# Nanobody variants against a DUF6527 family protein

Target, a DUF6527 family protein: MSRPMPASRLDPVFVDRFPEPLEADRIYVSIRYNTTAHLCACGCGLEVIAPLSPAQWRFTYDGRNVTLKPSIGNWNLPCQSHYWIDHGRIRWANRFTPDEITEAQQRDATDLRRQGQREQLRRYRWLEQLWHLIRRW

Starting nanobody (VHH): EVQLVESGGGLVQPGGSLRLSCAASGFTFSDNYMSWVRQAPGKGLEWVATINPDGSSKDYVDSVKGRFTISRDNAKKSLYLQMNSLRAEDTAVYYCARGGQANNVSYYRGQGTLVTVSS

Modelled complex:
Amino acid sequence: MSRPMPASRLDPVFVDRFPEPLEADRIYVSIRYNTTAHLCACGCGLEVIAPLSPAQWRFTYDGRNVTLKPSIGNWNLPCQSHYWIDHGRIRWANRFTPDEITEAQQRDATDLRRQGQREQLRRYRWLEQLWHLIRRW
Amino acid sequence: EVQLVESGGGLVQPGGSLRLSCAASGFTFSDNYMSWVRQAPGKGLEWVATINPDGSSKDYVDSVKGRFTISRDNAKKSLYLQMNSLRAEDTAVYYCARGGQANNVSYYRGQGTLVTVSS
């Protein structure tokens, strides 16, 4: 049985612990554990977890609605859905080609390496003269 | 059918070490970002670490940096988490998860393996 009704909105719910099962049309946000969760907006019923960090997903909340940047690409799910969560609304996008997915993955890897380098530098800030580590993930 | 099977959990004293393993099948393992997430009893799901497809980039939650190491063996389709200097707050069910990159959302997770750190 296919689900014919994709989500048009995700309303935020701030929790420490995500409910089981997740409710449709909601995005659960755990600031304490740096994670978010929602059911895929396409209606397939599969769980989508987005970690919050500068190199992964950035979360913005305007007092009523949430925005996640960058887009949600569910390339690992059978539906391969792709959408933005923009002020609580779902904005659908085209599927990426294999080349576009590869390019996005390379950008993500670069962002993770740069974040790791910055975090290591902050860890050793009073020993600044000793910093010249190249950090790999 | 995608399968992720975690193993290597157990009871360990504070300061101890464990090595978690995850056997993957049903997808092209070497093309996928892989992650570890954990959930302590009565607590929320916490992201722990992510590794890119060829293993060249890794990221960790602050609380485990310097103590945990994520790694992978693409020939064996396996993901690993070496956990050293374990603390009581590391007690959780640990899940192997497919995904965790920007613009590509994690997810599919296995059944989990329990790690208990208790004196």
């Amino acid at each position: 049985m296919s689900r014919p009704m994709p989500a048009s909105r995700l309303d935020p719910v701030f929790v420490d612990r995500f409910p089981e099962p997740l409710e449709a049309d909601r995005i659960y946000v755990s600031i304490r554990y740096n994670t978010t969760a929602h059911l895929c907006a396409c209606g397939c019923g599969l769980e989508v977890i987005a970690p919050l960090s500068p190199a992964q997903w950035r979360f913005t909340y305007d007092g009523r609605n949430v925005t996640l940047k960058p887009s949600i690409g569910n390339w690992n799910l059978p539906c391969q859905s792709h959408y933005w969560i923009d002020h609580g609304r779902i904005r659908w996008a085209n599927r990426f080609t294999p080349d576009e997915i590869t390019e996005a993955q390379q950008r993500d890897a670069t962002d993770l390496r740069r974040q790791g380098q910055r975090e290591q530098l902050r860890r050793y800030r009073w020993l600044e003269q000793l910093w010249h580590l190249i950090r790999r993930w | 059918e995608v399968q992720l099977v975690e193993s290597g959990g157990g009871l360990v004293q504070p300061g101890g070490s464990l090595r978690l393993s995850c056997a993957a099948s049903g997808f092209t393992f070497s093309d996928n970002y892989m992650s570890w997430v954990r959930q302590a009893p009565g607590k929320g799901l916490e992201w722990v670490a992510t590794i890119n497809p060829d293993g060249s980039s890794k990221d960790y939650v602050d609380s485990v940096k310097g103590r945990f190491t994520i790694s992978r063996d693409n020939a064996k389709k396996s993901l690993y988490l070496q956990m050293n200097s374990l603390r009581a707050e590391d007690t959780a069910v640990y899940y192997c998860a497919r995904g965790g990159q920007a613009n590509n959302v994690s997810y599919y997770r296995g059944q989990g393996t329990l790690v208990t750190v208790s004196s």

The site on the target combines strand segments at Asn34–Thr35 and around Ile49, loops at Ser53–Trp57 and Ser71–Leu77, and a helical surface from Ile101 to Arg113. Numbering is sequential along each chain and follows no antibody scheme.

All structures and binding effects here are computed predictions, not measurements. The variants form a ranked series: each trial makes two swaps in the working design, the best binder so far, and is compared with it.

## CDR2 and the end of CDR3

Trial 1 makes Thr50His in CDR2 and Tyr107Arg in CDR3. The starting nanobody cannot be placed reliably on the target, so neither old residue has assignable contacts. I'd call the pair a loser for predicted binding. The variant's placement is also uncertain, leaving no structural explanation.

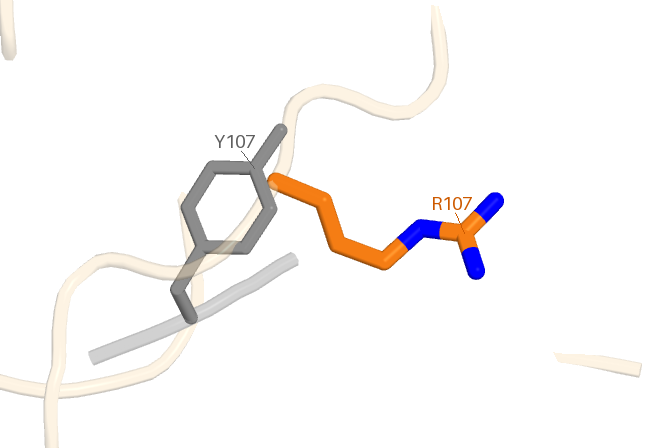
Tyr107Arg, with the old binder laid onto the new pose, shows the old side chain in gray and the new in orange; target residues, blue in close-ups, are too distant to draw. Each close-up shows one of several predicted models, with close polar atoms joined by dashes; the text counts only contacts that most of the models share.

Trial 2 pairs Asp59Glu in CDR2 with Ser106Ala in CDR3, again with no known partners for the old residues. Predicted affinity for the target: worsened. One swap lengthens an acid and the other removes a hydroxyl, but without a dependable pose neither can be tied to the decline.

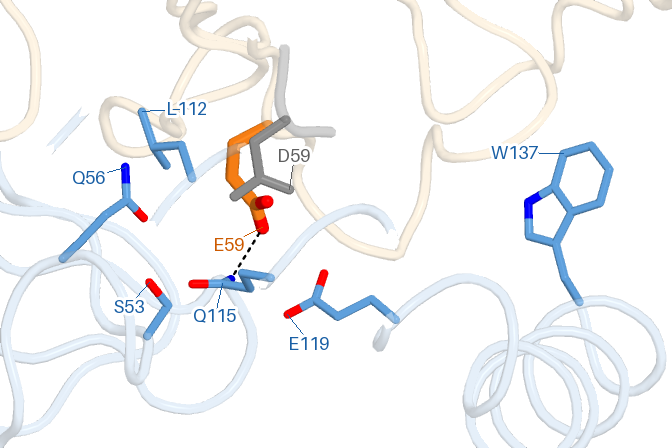
Asp59Glu is shown with target residues including Ser53, Gln56 and Leu112.

Trial 3 makes Asn104Trp and Ser106Tyr, replacing two small polar CDR3 residues whose contacts are undefined. Given these swaps, the variant is expected to surpass the starting nanobody in binding, and it becomes the working design. A credible pose appears, with Trp104 against target Pro51, Gln56 and Leu112. Binder Tyr106 rests on target Ile49 and Pro51 and forms a backbone-to-backbone hydrogen bond with Ile49. Covering this nonpolar patch probably anchors the loop, though neither swap can take sole credit.

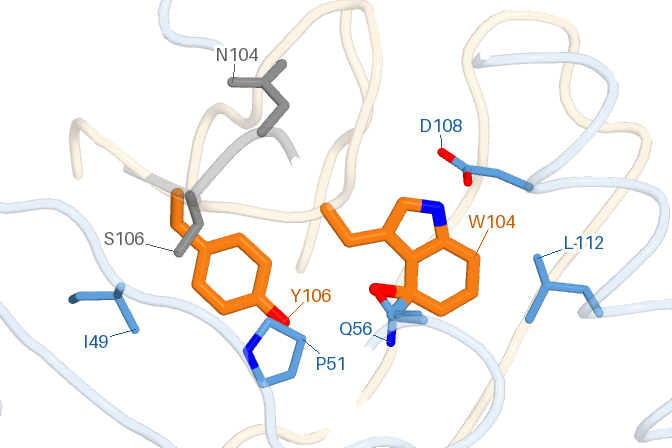
Asn104Trp and Ser106Tyr appear with target Ile49, Pro51, Gln56 and Leu112, the old binder laid onto the new pose.

## The CDRs along the target helix

Trial 4 makes Tyr33Lys in CDR1 and Gly99Arg in CDR3. Binder Tyr33 hydrogen-bonds to target Asp108, while Gly99 only grazes target Asn76. This variant may well bind far less tightly than the working design, by prediction. It no longer settles into a reliable pose. Lysine might seem suited to an aspartate partner, but losing the ring, or crowding the glycine's place with arginine, may outweigh any attraction.

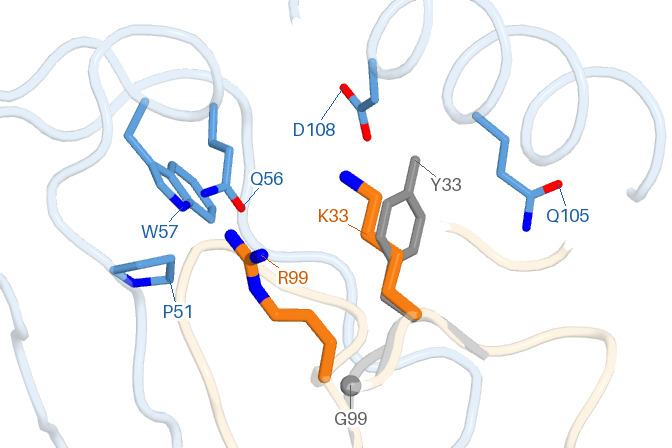
Tyr33Lys and Gly99Arg are laid onto the earlier pose, with target Gln56, Trp57, Gln105 and Asp108.

Trial 5 makes Ala102Thr and Tyr106Ile in CDR3. Binder Ala102 touches target Trp75, and Tyr106 covers target Ile49 and Pro51. If you make both swaps, predicted binding goes up, so both are carried forward. Thr102 reaches target Ile101 and Ala104 as well as Trp75, and Ile106 keeps the tyrosine's packing partners and backbone bond. Binder Trp47 gains a backbone bond with target Tyr33, while Trp104 leaves target Leu112. Threonine may better fill the space beside the helix, and β-branched isoleucine plausibly suits strand pairing.

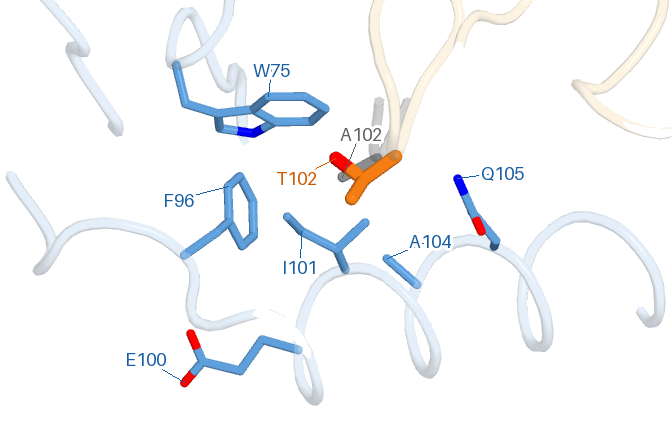
Ala102Thr is shown among target Trp75, Phe96, Ile101, Ala104 and Gln105.

Trial 6 combines Tyr33Leu with Ser57Arg in CDR2. Binder Tyr33 bonds to target Asp108, and Ser57 lies against target Ala109 and Leu112. I'd call this pair a loser for modelled binding. Arg57 meets target Gly116 and forms a salt bridge with Glu119, but Leu33 has no lasting partner. The pose shifts, and binder Gln101 and Thr102 lose contacts with the target helix. The new charge pair apparently cannot repay those losses.

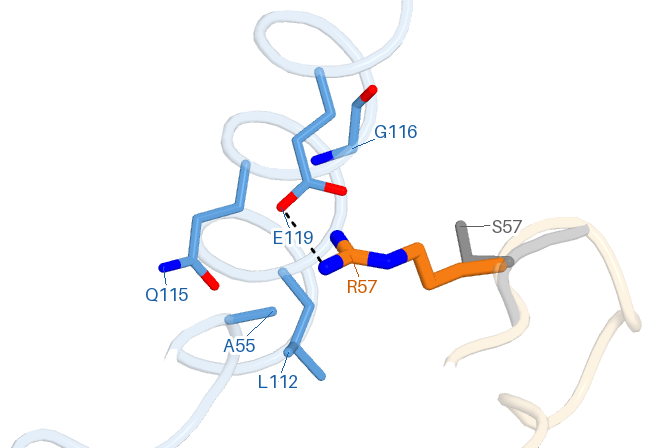
Ser57Arg appears with target Leu112, Gly116 and Glu119, the old binder laid onto the new pose.

Trial 7 makes Thr102Asn and Trp104His. Binder Thr102 sits against target Trp75, Ile101 and Ala104, and Trp104 spans target Pro51, Ala55, Gln56 and Asp108. Computed affinity for the target: worsened. Asn102 keeps only target Trp75, while His104 touches and hydrogen-bonds to target Gln56 alone. Binder Ser57 also leaves target Ala109. Thinner packing on the helix and around the proline is the likely cost.

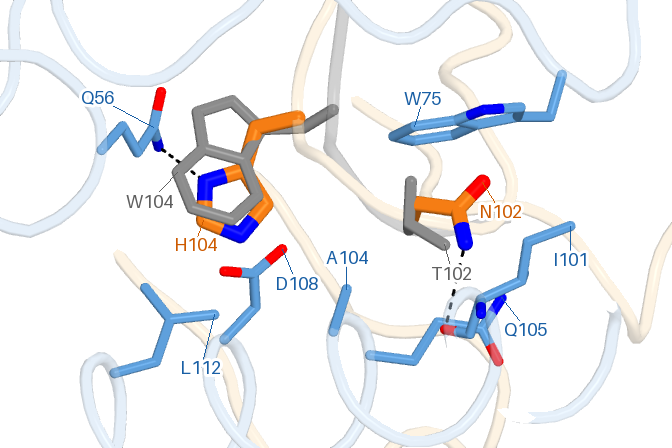
Trp104His and Thr102Asn are shown with target Gln56, Trp75, Ile101, Ala104 and Asp108.

## Around the two target loops

Trial 8 makes Trp104Gly and Ile106Pro. Both old residues cover target Pro51, with the tryptophan extending toward target Gln56 and the isoleucine pairing with target Ile49. Given these swaps, the variant is expected to fall far short of the working design in binding. No trustworthy pose remains. Glycine has no side chain to pack and proline lacks the backbone NH used in strand pairing, so either could undo the interface.

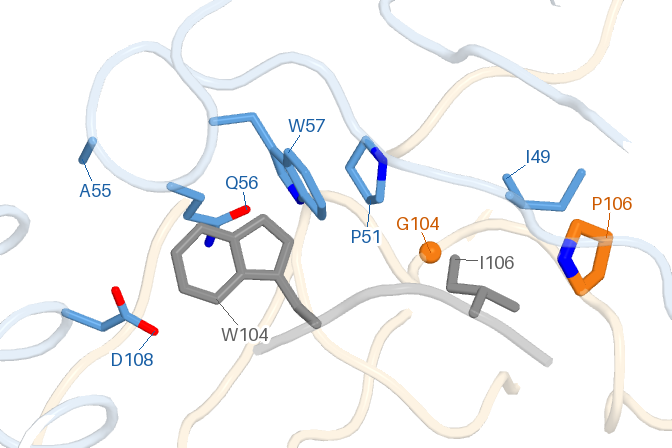
Trp104Gly and Ile106Pro are laid onto the earlier pose, with target Ile49, Pro51, Gln56 and Trp57.

Trial 9 pairs Asn32Tyr in CDR1 with Trp104Phe. Binder Asn32 just brushes target Asn76, and Trp104 lies over target Pro51, Ala55, Gln56 and Asp108. The prediction is that this variant may well bind less tightly than the working design. Tyr32 packs against and hydrogen-bonds to target Asn76, and Phe104 contacts target Pro51, Ser53, Gln56 and Trp57. Binder Thr102 gains a bond to target Trp75, while Tyr108 loses target Leu77. These contacts do not readily explain the drop.

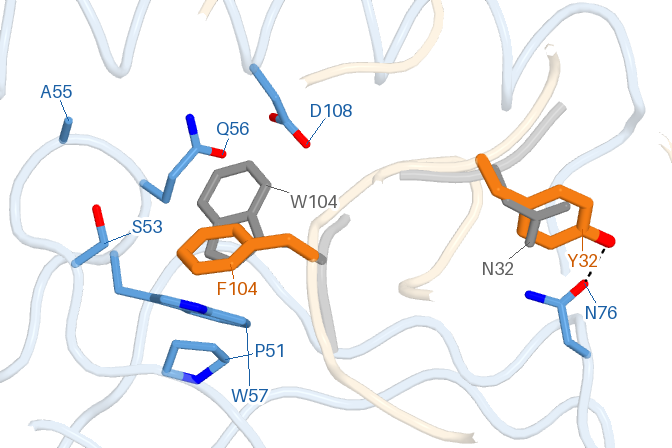
Trp104Phe and Asn32Tyr are shown with target Pro51, Ser53, Gln56, Trp57 and Asn76.

Trial 10 makes Asn103Gln and Tyr107Ile. Binder Asn103 bonds to the backbone of target Ser71. Binder Tyr107 nestles among target Leu46, Val48, Asn74 and Leu77, hydrogen-bonding to Asn74 and the Gly73 backbone. If you make these swaps, predicted binding goes down. Gln103 still bonds to target Ser71, but Ile107 retains only target Leu77. Isoleucine has neither tyrosine's reach nor its hydroxyl, which probably matters in this partly polar niche.

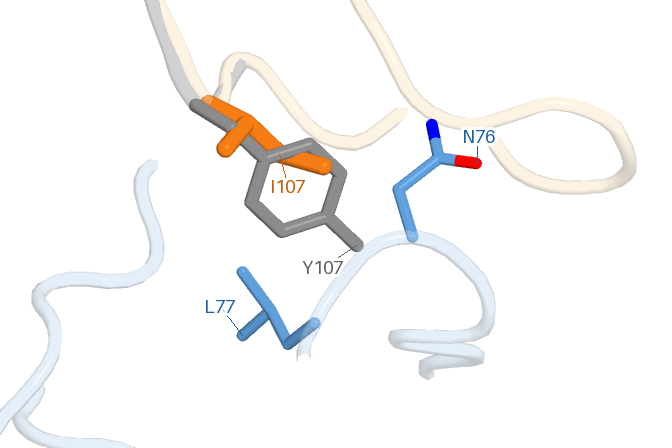
Tyr107Ile appears with target Asn76 and Leu77, the old binder laid onto the new pose.

Trial 11 makes Asp59Glu and Gly100Leu. Binder Asp59 bonds to target Ser53 and touches Leu112, while Gly100 in CDR3 skims target Asn76. I'd call the pair a heavy loser for predicted binding. The complex can no longer be modelled with confidence. Leucine may disturb a loop shape that glycine permits, although Asp59Glu also features in the unfavorable trial 2 and may share the blame.

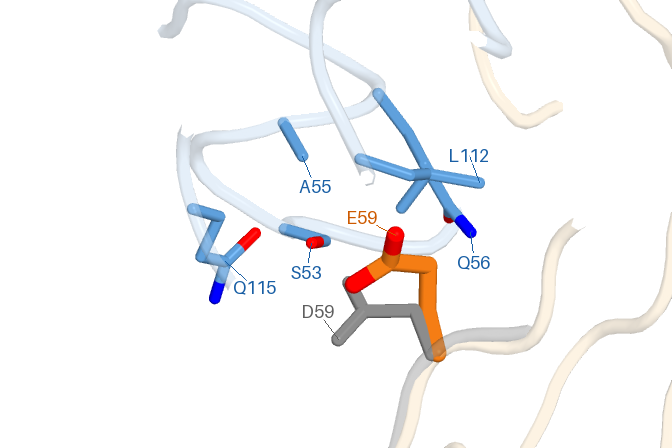
Asp59Glu is laid onto the earlier pose, with target Ser53, Ala55, Gln56 and Leu112.

Trial 12 makes Arg98Ser and Trp104Asn, the latter restoring the starting residue. Binder Arg98 lightly touches target Asn76 and Leu77, and Trp104 covers target Pro51, Ala55, Gln56 and Asp108. Predicted affinity for the target: improved, and both swaps enter the working design. Asn104 still packs against target Pro51 and Gln56, adding hydrogen bonds to Ser53 and Trp57 and a backbone-mediated one with Gln56. Ser98 has no persistent partner, and binder Ser57, Asp59 and Tyr108 give up interactions with target Ala109, Ser53 and Leu77, respectively. A compact amide may match this loop's polar groups well, though removing the arginine could also help.

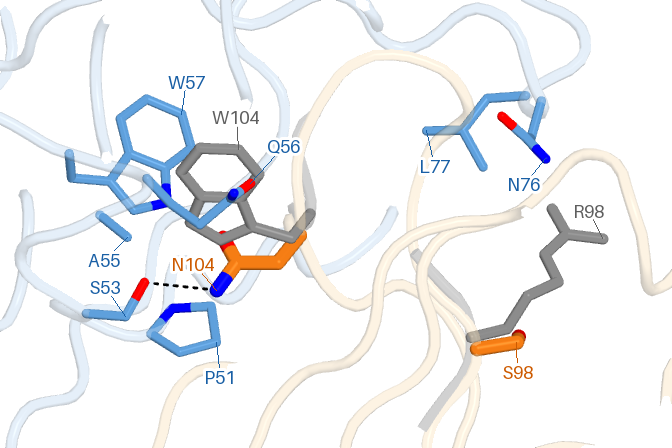
Trp104Asn and Arg98Ser are shown with target Pro51, Ser53, Gln56, Trp57, Asn76 and Leu77.

## CDR3 from target Trp75 to the Ile49 strand

Trial 13 makes Thr102Gly and Asn104Phe. Binder Thr102 now bonds to target Trp75 and leans on Ile101 and Gln105, while Asn104 bonds to target Ser53, Gln56 and Trp57. Given these swaps, the variant is expected to fall far below the working design in binding. Gly102 makes only glancing contacts. Phe104 lies against target Gln56 and Trp57, with a backbone bond to the latter, but misses Pro51 and Ser53. Although binder Tyr108 regains target Leu77, weakening two neighboring anchors probably costs much more.

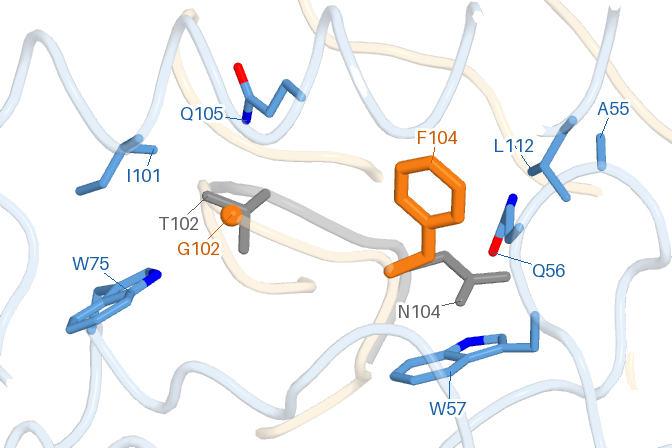
Asn104Phe and Thr102Gly are shown with target Gln56, Trp57, Trp75, Ile101 and Gln105.

Trial 14 pairs Thr102Gly with Ile106Leu. The threonine bridges target Trp75 and the helix, and the isoleucine covers target Ile49 and Pro51. As modelled, this variant may well bind far less tightly than the working design. Leu106 keeps the same partners and backbone bond, whereas Gly102 again scarcely reaches the target. The hydrogen bonds of binder Asn104 rearrange, and Trp47 leaves target Pro54. Two large drops sharing Thr102Gly suggest that this side chain matters, though neither trial isolates it.

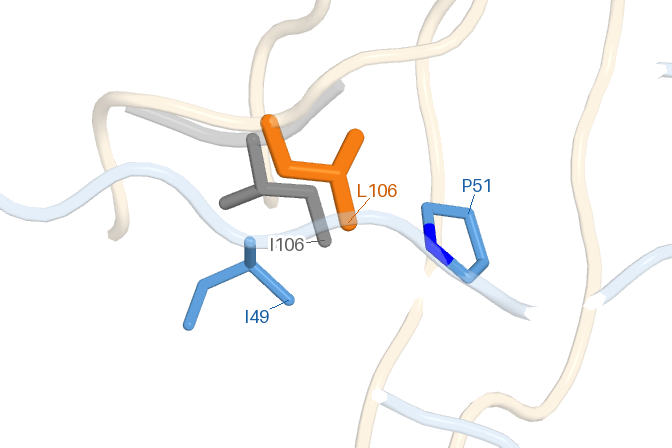
Ile106Leu is shown beside target Ile49 and Pro51.

Trial 15 lengthens two side chains with Asn104Gln and Val105Leu. Binder Asn104 bonds to target Ser53, Gln56 and Trp57, and Val105 touches target Val48 and Trp57. If you make both swaps, computed binding goes down. Leu105 adds target Ala50 and Ile72, but Gln104 engages only target Gln56. Binder Ser56 and Asp59 gain bonds to target Arg113 and Ser53, while Trp47 loses target Pro54. The longer amide may overshoot the partners that asparagine reaches.

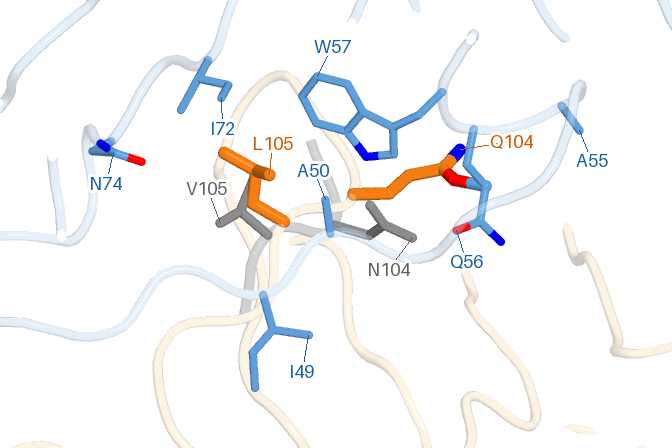
Val105Leu and Asn104Gln are shown with target Ala50, Gln56, Trp57 and Ile72.

Trial 16 makes Tyr33Ser and Ile106Asn. Binder Tyr33 now rests on target Gln56, and Ile106 pairs with target Ile49 while covering Pro51. I'd call this a loser by a wide margin for predicted binding. The pose shifts, leaving Ser33 faintly touching target Leu112 and Asn106 grazing target Glu47 and Val48, its backbone bond gone. Binder Asn103 trades target Trp57 for Trp75, and binder Trp47 and Asn104 lose target Pro54 and Pro51, respectively. A polar amide probably suits the nonpolar strand patch poorly, and losing the CDR1 ring may compound that.

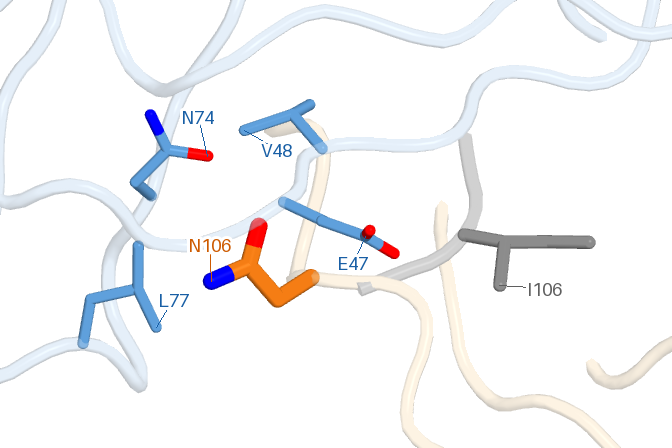
Ile106Asn appears with target Glu47, Val48, Asn74 and Leu77, the old binder laid onto the new pose.

Trial 17 makes Thr102Asn and Asn104Arg. The old threonine contacts target Trp75, Ile101 and Gln105, and the old asparagine contacts target Pro51, Ser53, Gln56 and Trp57. Predicted affinity for the target: worsened. Asn102 lies against target Trp75, Phe96 and Ile101. Arg104 bonds to target Gln56 and forms a salt bridge with Asp108. Binder Tyr33 and Pro53 gain helix contacts, while Trp47 loses target Pro54. Gains on the helix seemingly cannot replace the lost hold on the target's Pro51–Trp57 stretch.

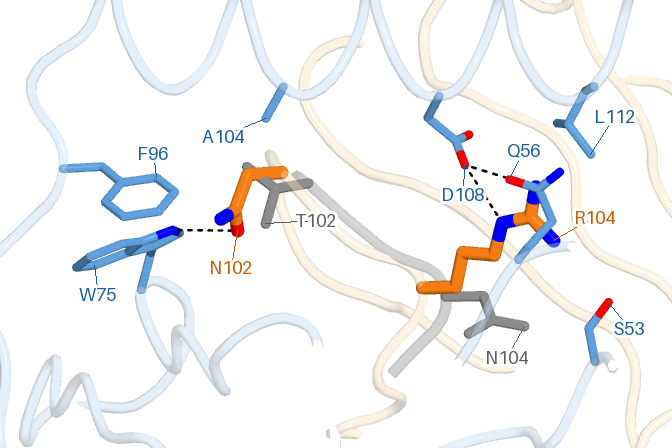
Asn104Arg and Thr102Asn are shown with target Gln56, Trp75, Phe96 and Asp108.

## The whole interface

The best design overall is the variant from trial 12: EVQLVESGGGLVQPGGSLRLSCAASGFTFSDNYMSWVRQAPGKGLEWVATINPDGSSKDYVDSVKGRFTISRDNAKKSLYLQMNSLRAEDTAVYYCASGGQTNNVIYYRGQGTLVTVSS

It differs from the start by Arg98Ser, Ala102Thr and Ser106Ile, ranks far higher in predicted binding, and has a confidently modelled interface.

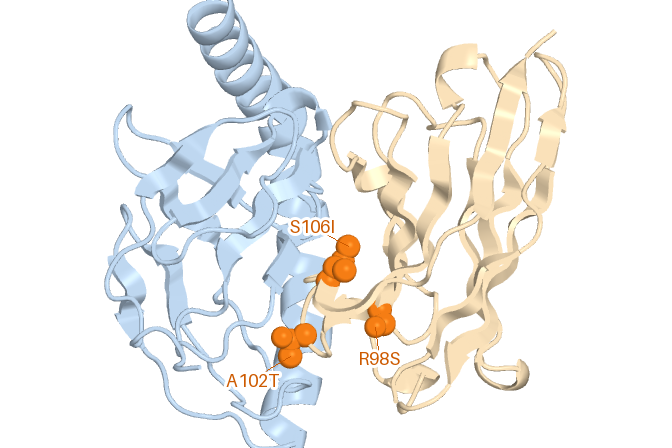
The final complex shows the target in pale blue, the binder in pale orange, and side chains that differ from the start as orange spheres.

The predictions favor an interface carried by binder residues 102–107, though paired swaps make each preference an inference. They favor threonine at 102, between target Trp75 and the helix, and short amides at 103 and 104, bonding to target Ser71 and the Ser53–Trp57 loop. Nonpolar, β-branched residues suit 105 and 106, covering target Val48, Ile49, Pro51 and Trp57, with the backbone at 106 free to pair with the strand. Tyrosine at 107 supplies both packing and hydrogen bonds around target Asn74.

In support, binder Tyr33 and Asp59 meet target Gln56 and Ala55, while binder Asp31, Ser57 and Gln101 bond to the helix. Framework residues Lys43 and Leu45–Trp47 hold target Tyr33–Thr35.

The predictions disfavor bulk at binder Gly99 and Gly100, glycine at 102, proline or asparagine at 106, and loss of the tyrosine at 33 or 107. They also favor keeping the close CDR3 fit over trading it for new salt bridges.